# Binding the surface of a bacterial four helix bundle protein

The surface covered by this binder lay on a bacterial four helix bundle protein. It took in a stretch of the target's C-terminal helix, a loop and helix near its N-terminus, and a few helical residues from the middle of the chain. The binder was a 66-residue miniprotein with two helices joined by a long, acidic loop.

Target sequence: MTENKNSKPYDLEERTAKFAENCRDFIKGLSKTISNIEYSKQLIRSSGSQAANYIEANEALSKKDFIHRIRICRKETKESCLWLRLSETNNIDISEKQKQYLQNEAIEIRKIFTSILNKSVL

Starting binder: DDDDDDDKAAVIAFLIRALADTAEEIEAAANGDGDDNDDDEGTLSLPSAISLFVFLMKELVKELAQ

Predicted starting complex, target first:
């Protein structure tokens, strides 16, 4: 069960950054198996990258540059989904609830990026 | 006063269209018309659709204020 509350639910920059922060907190509770260590490294990289590229999208100089950054955001969020799925919580209740929350949040964030990309062709 | 007005007009037109489309998504989510599909084609939750709308509105304001 995560203690992370988003007091700014409609601020996407905050939401994407909070996702990365919650991923950081999630890995602290994972068992230190070889696989979990590697998946944690990958999750930290991808969750941070989706947030950083969203910040870059907000600073884009053209529509093309903006769309390029959003594509990267979506890719890194999809990778985060994978690393979360592969992480083994060993049926520890708190870790499993954190994983489920983060998987759902990653899907929602990915859907937002997909919606932006779909609208960019209109 | 130069030729970049066409690029700005295209961005503004995109933002207005995207806002209108997102407003429909908000209405659908608020009325419970969304599905629970977890793929790229699933509907946004209400908080997510509002988040997207706010972002697009902020981008439009930036373009109009230039």

Every structure and outcome here came from computation, and none was measured at the bench. Each round mutated the parent sequence, meaning the best design up to that point. Target residues are labelled as such, and all others belong to the binder.

## The binder's loop and its flanking helices

In round 1, the predicted effect of D40->E + S48->T was weaker binding. One mutation lengthened an acidic side chain in the loop, and the other added a methyl group in the second helix. Neither the starting binder nor this variant could be placed reliably on the target, so contacts could not explain the decline. Both mutations were dropped.

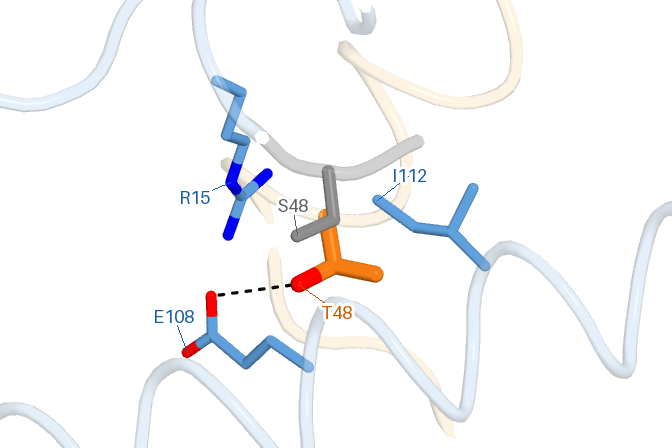
S48->T is shown near target R15, E108 and I112, with the old side chain in gray, the new one in orange and the target's residues in blue. Dashes in these pictures mark polar contacts in a single prediction; the discussion ignores those that don't recur across predictions.

Against the parent sequence, F14->I in round 2 won on predicted binding. The binder now settled into a credible position, with I14 of the first helix resting against target L122. A compact aliphatic side chain may have fitted beside the end of the target chain more easily than an aromatic ring, although there was no dependable earlier structure for comparison. I14 was carried forward.

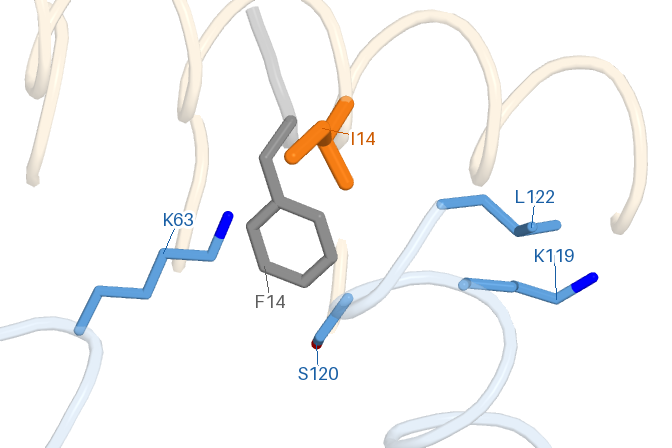
F14->I is shown with target K63, K119, S120 and L122.

Round 3 introduced L44->S, and the predicted outcome was a steep decline in binding. In the loop, L44 had lain against target K111 and I112, whereas the serine variant had no trustworthy placement at all. Leucine can cover both an isoleucine and the hydrocarbon stem of a lysine, which small, polar serine probably could not do. L44 stayed.

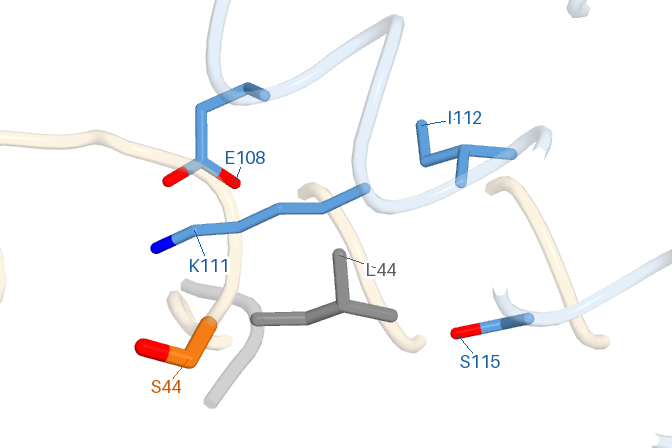
L44->S is overlaid on the earlier design's pose, beside target E108, K111, I112 and S115.

## Around target Y10, E108 and I112

Binding after P47->D + S51->T, in round 4, was predicted to be much stronger. P47 had only grazed target Y10 and R15, while D47 packed against target Y10. S51 had already met that tyrosine, and T51 kept the contact, reached target L12 and I112, and formed a hydrogen bond to target R15.

Threonine offers a methyl group for packing alongside its hydroxyl, which plausibly suited this partly oily, partly polar site. Aspartate is also generally comfortable near the start of a helix. The two contributions could not be separated, and both mutations entered the parent sequence.

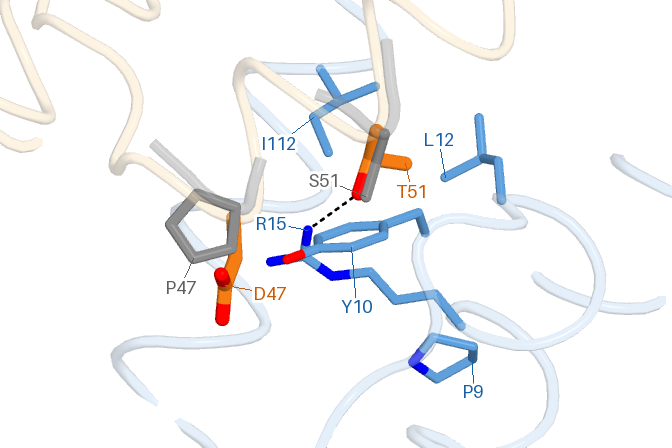
P47->D + S51->T is shown with target P9, Y10, L12, R15 and I112.

Under L44->Y in round 5, the modelled affinity moved downward. Tyrosine still leaned on target K111 and added a hydrogen bond to target S115, but it gave up leucine's contact with target I112. The long, rigid ring may have fitted this spot less well than an aliphatic side chain, and the new hydrogen bond apparently did not make up the difference. Leucine was retained.

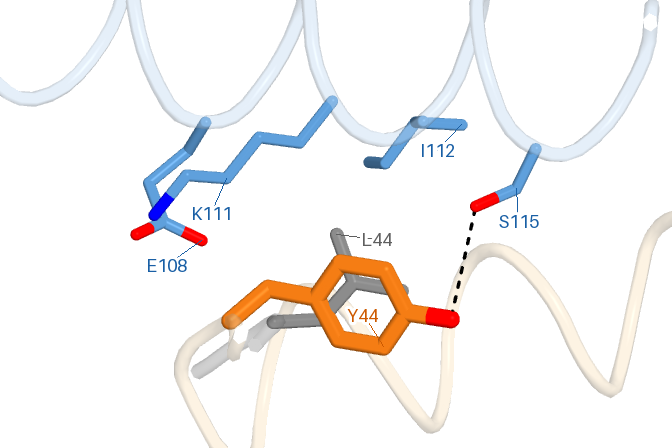
L44->Y is shown with target E108, K111, I112 and S115.

The computed effect of S45->R + V54->T in round 6 was a large reduction in binding. S45 had held target E108 through both backbone and side-chain hydrogen bonds, while V54 had only brushed target Y10. The variant could not be positioned with confidence. Arginine might seem a natural partner for glutamate, but its bulk may have disrupted the close approach that serine allowed. This remained an inference, since two residues changed together, and neither mutation was kept.

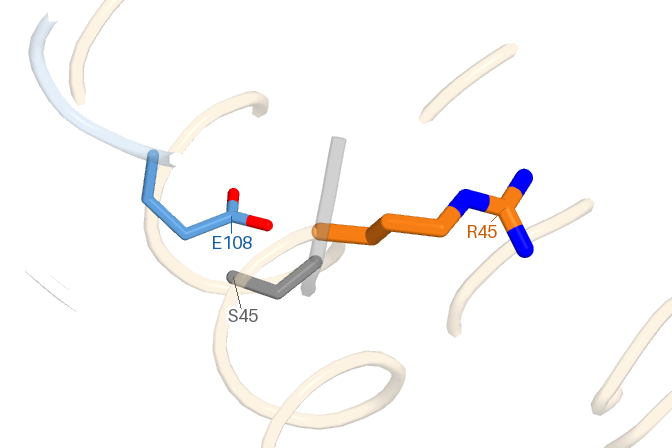
S45->R is overlaid on the earlier design's pose, next to target E108.

## Target K119 and the binder's two helices

In round 7, the predicted effect of D21->E + L56->F was stronger binding. Both original residues had made only glancing contact with target K119. E21, longer by one methylene group, formed a salt bridge with it, while F56 packed against target I116 and K119. The two helices thus seemed to use both parts of the lysine, its charged tip and its nonpolar stem. Either mutation or both could have supplied the gain, and both were carried forward.

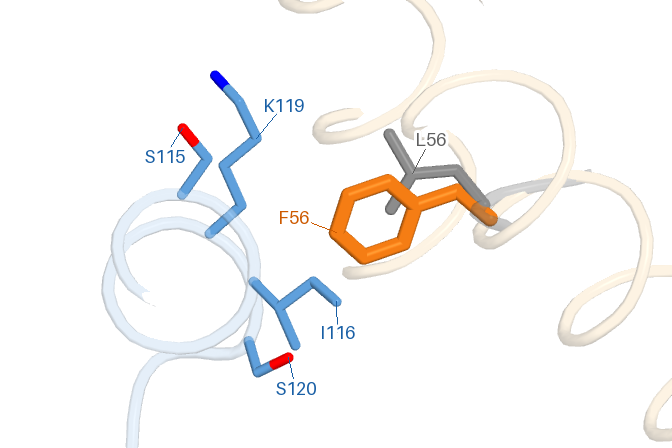
L56->F is shown with target S115, I116, K119 and S120.

Against this new parent sequence, L15->F + K58->Q in round 8 tied on modelled binding. Position 15 had no lasting contact with the target as either residue. K58 had formed a salt bridge with target D11, which neutral glutamine scarcely reached. That bridge may have been worth little, as is common for charge pairs exposed to water. The parent sequence was unchanged.

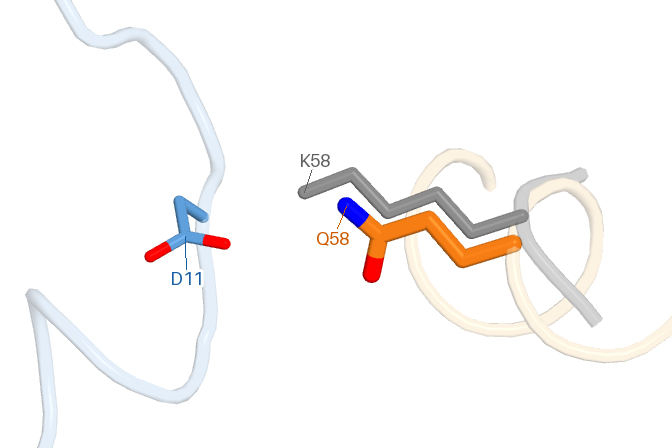
K58->Q is shown with target D11.

Round 9 brought V54->T + M57->Q, and the predicted outcome was essentially no change in binding. Valine's packing against target Y10 faded to a light touch with threonine, and neither residue at position 57 engaged the target consistently. The pair was not adopted. Tolerance of T54 here suggested that R45 had been the main problem in round 6, although the parent sequence had changed in between.

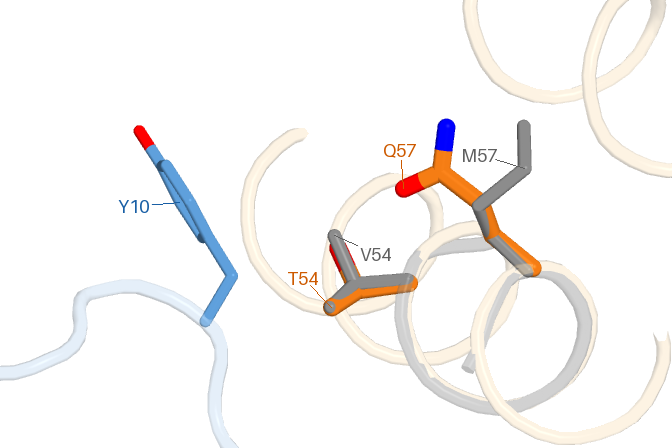
V54->T + M57->Q is shown with target Y10.

Binding after S45->T + F56->A, in round 10, was computed to be much weaker. T45 preserved both kinds of hydrogen bond to target E108 and added some packing against it. A56, however, lost the ring's contacts with target I116 and K119 and found no steady replacement. An unfilled hydrophobic space was the more plausible cause, though a cost from T45 could not be excluded. S45 and F56 stayed.

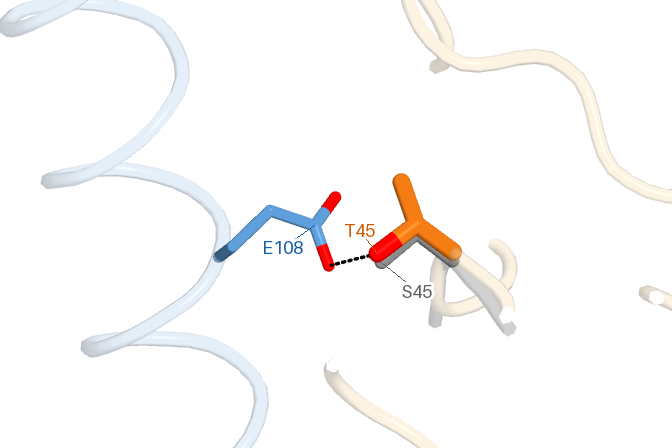
S45->T is shown with target E108.

Under E21->Y in round 11, the predicted affinity fell. Tyrosine packed against target K119 but could not pair with its charge, and the salt bridge from nearby E25 to the same lysine disappeared too. This single mutation suggested that an acid served better than an aromatic ring at position 21, and it showed how one change could disturb a neighbour's contact. E21 was retained.

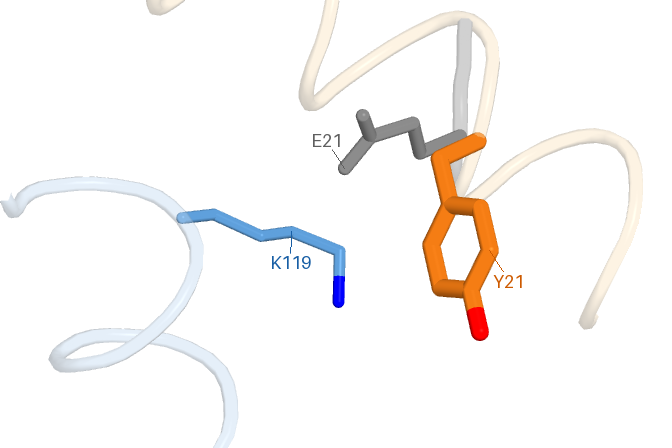
E21->Y is shown with target K119.

## The acidic loop and the patch around target Y10

The expected effect of N37->S + K58->Q on binding in round 12, judged against the parent sequence, was neutral. Position 37 kept its hydrogen bond to target K111, presumably because a bond made through the backbone asked little of the side chain. Q58 again gave up the salt bridge to target D11 without an evident penalty. Neither mutation was kept.

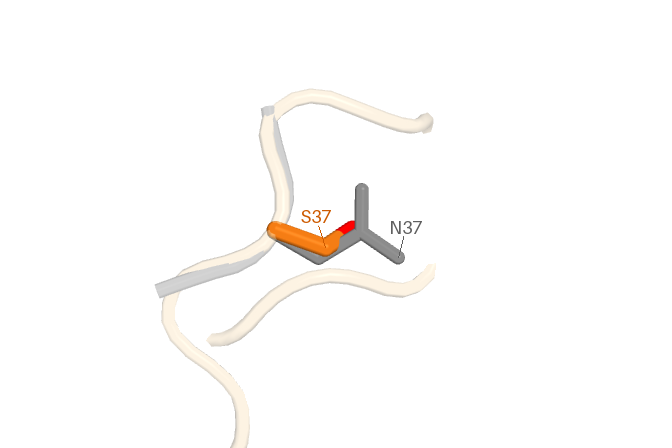
N37->S is shown with no target residue near enough to be drawn.

In round 13, D33->E + V54->T was predicted to make binding neither stronger nor weaker. Loop position 33 had no persistent partner on the target with either acid. T54 this time packed against target Y10 as valine had, consistent with the similar shapes of the two side chains. The parent sequence stood.

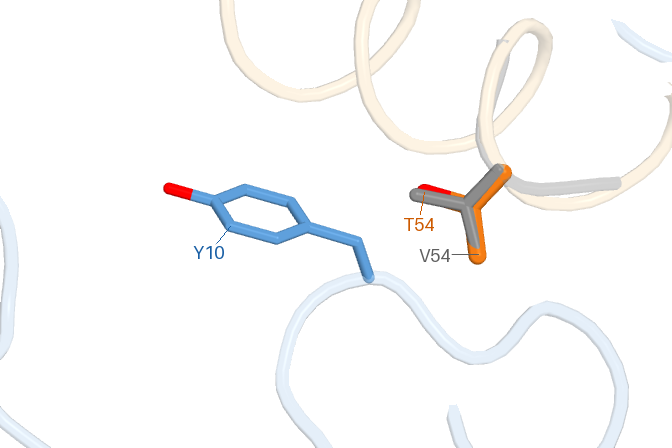
V54->T is shown with target Y10.

Compared with the parent sequence, D33->E + D38->M in round 14 drew level on computed binding. Position 33 again made no regular contact. M38 kept aspartate's packing against target I107 and gained a backbone hydrogen bond to target R110. An extra contact and a more hydrophobic side chain brought no apparent benefit, and the pair was set aside.

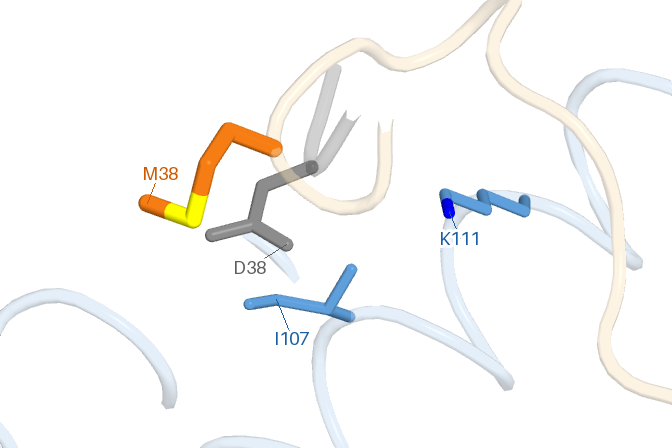
D38->M is shown with target I107 and K111.

Round 15 introduced N37->D + D38->E, and modelled binding was about the same. D37 maintained the backbone hydrogen bond to target K111. E38 exchanged packing against target I107 for a backbone hydrogen bond to target R110. This part of the loop appeared to allow several roughly equivalent arrangements, and neither mutation was carried forward.

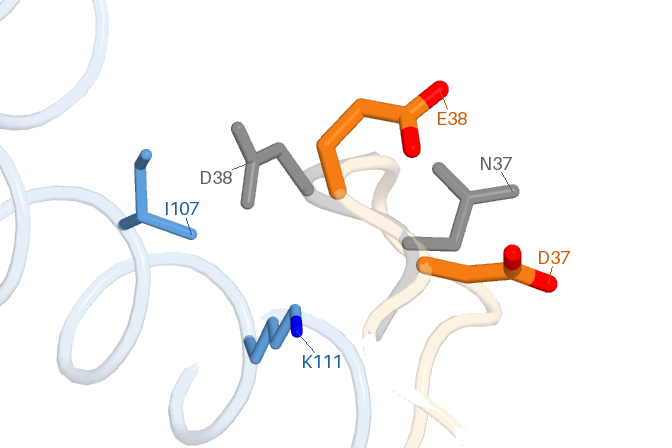
N37->D + D38->E is shown with target I107 and K111.

Binding after G42->Q + L44->V, in round 16, was predicted to be much as before. Where glycine had hardly met target K111, glutamine hydrogen-bonded to that residue's backbone and packed against target K111 and T114. V44 kept target K111 but no longer reached target I112.

Contacts shifted elsewhere too. T22 gained packing against target K119, as did L52 against target I112. Meanwhile, N37 lost its backbone hydrogen bond to target K111, D40 its salt bridge to target R110, and V54 its packing against target Y10. Gains and losses may have cancelled, so the tie did not establish that valine alone could replace leucine. The parent sequence was retained.

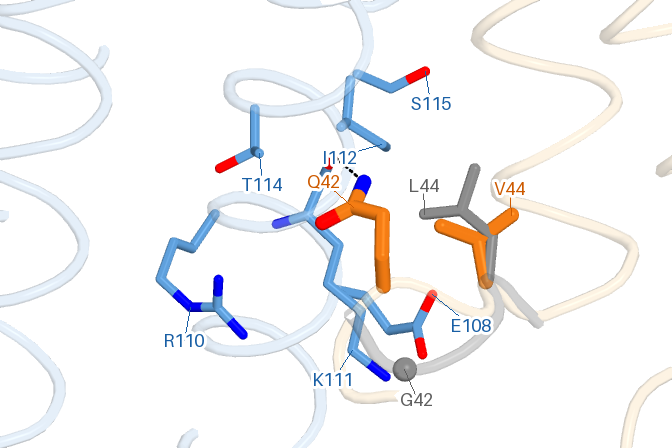
G42->Q + L44->V is shown with target E108, R110, K111, I112, T114 and S115.

Under I50->F + T51->I in round 17, the computed affinity dropped sharply. F50 lay against target Y10, as isoleucine had. I51 packed against target Y10, L12 and R15, but lacked threonine's hydrogen bond to target R15 and its contact with target I112. Further along the helix, V54 lost its packing against target Y10, F55 its packing against target Y54, and K58 its salt bridge to target D11. The missing hydroxyl, or added bulk at either position, may have displaced the helix. Both mutations were discarded.

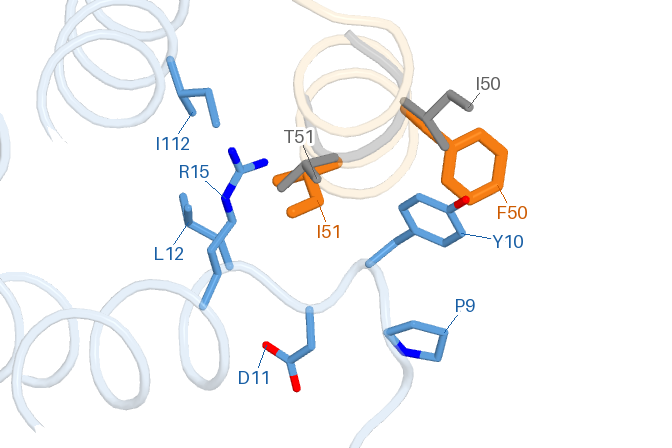
I50->F + T51->I is shown with target P9, Y10, D11, L12, R15 and I112.

## The interface as a whole

The best design was the one from round 7, carrying F14->I + D21->E + P47->D + S51->T + L56->F. It was predicted to bind far better than the starting binder, and its interface was modelled with confidence.

Final binder: DDDDDDDKAAVIAILIRALAETAEEIEAAANGDGDDNDDDEGTLSLDSAITLFVFFMKELVKELAQ

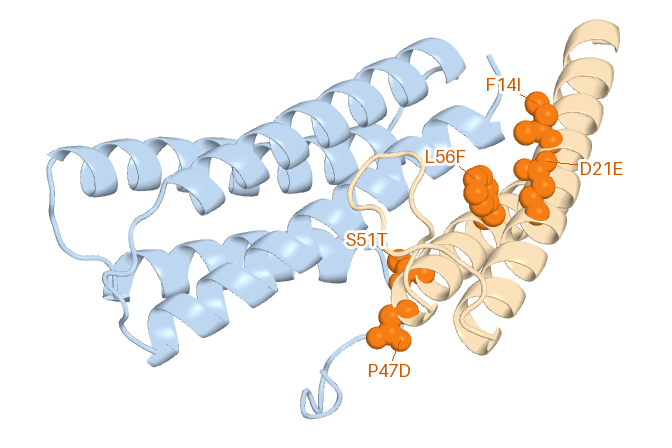
The final complex is shown with the target in pale blue, the binder in pale orange and the side chains that differ from the start as orange spheres.

The predictions favored a second helix that combined small polar side chains with larger hydrophobic ones. S48 hydrogen-bonded to target R15 and E108, while T51 bonded to target R15 and packed among target Y10, L12 and I112. D47, I50 and V54 also lined target Y10. Further along, L52, F55 and F56 covered target I116, with F55 extending to target Y54 and F66.

On the first helix, the predictions favored acids at positions 21 and 25 facing target K119. They also preferred isoleucine to phenylalanine at 14, although I14 was not among the final contacts. In the loop, they favored an aliphatic residue such as leucine at 44 and a small hydrogen-bonding residue at 45, opposite target E108. Positions 15, 33, 37, 38, 54, 57 and 58 appeared more forgiving.

The predictions argued against serine or tyrosine at 44 and tyrosine at 21. With less certainty, because the mutations came in pairs, they also argued against placing arginine at 45, trimming the ring at 56 to alanine, or crowding positions 50 and 51 with larger nonpolar side chains.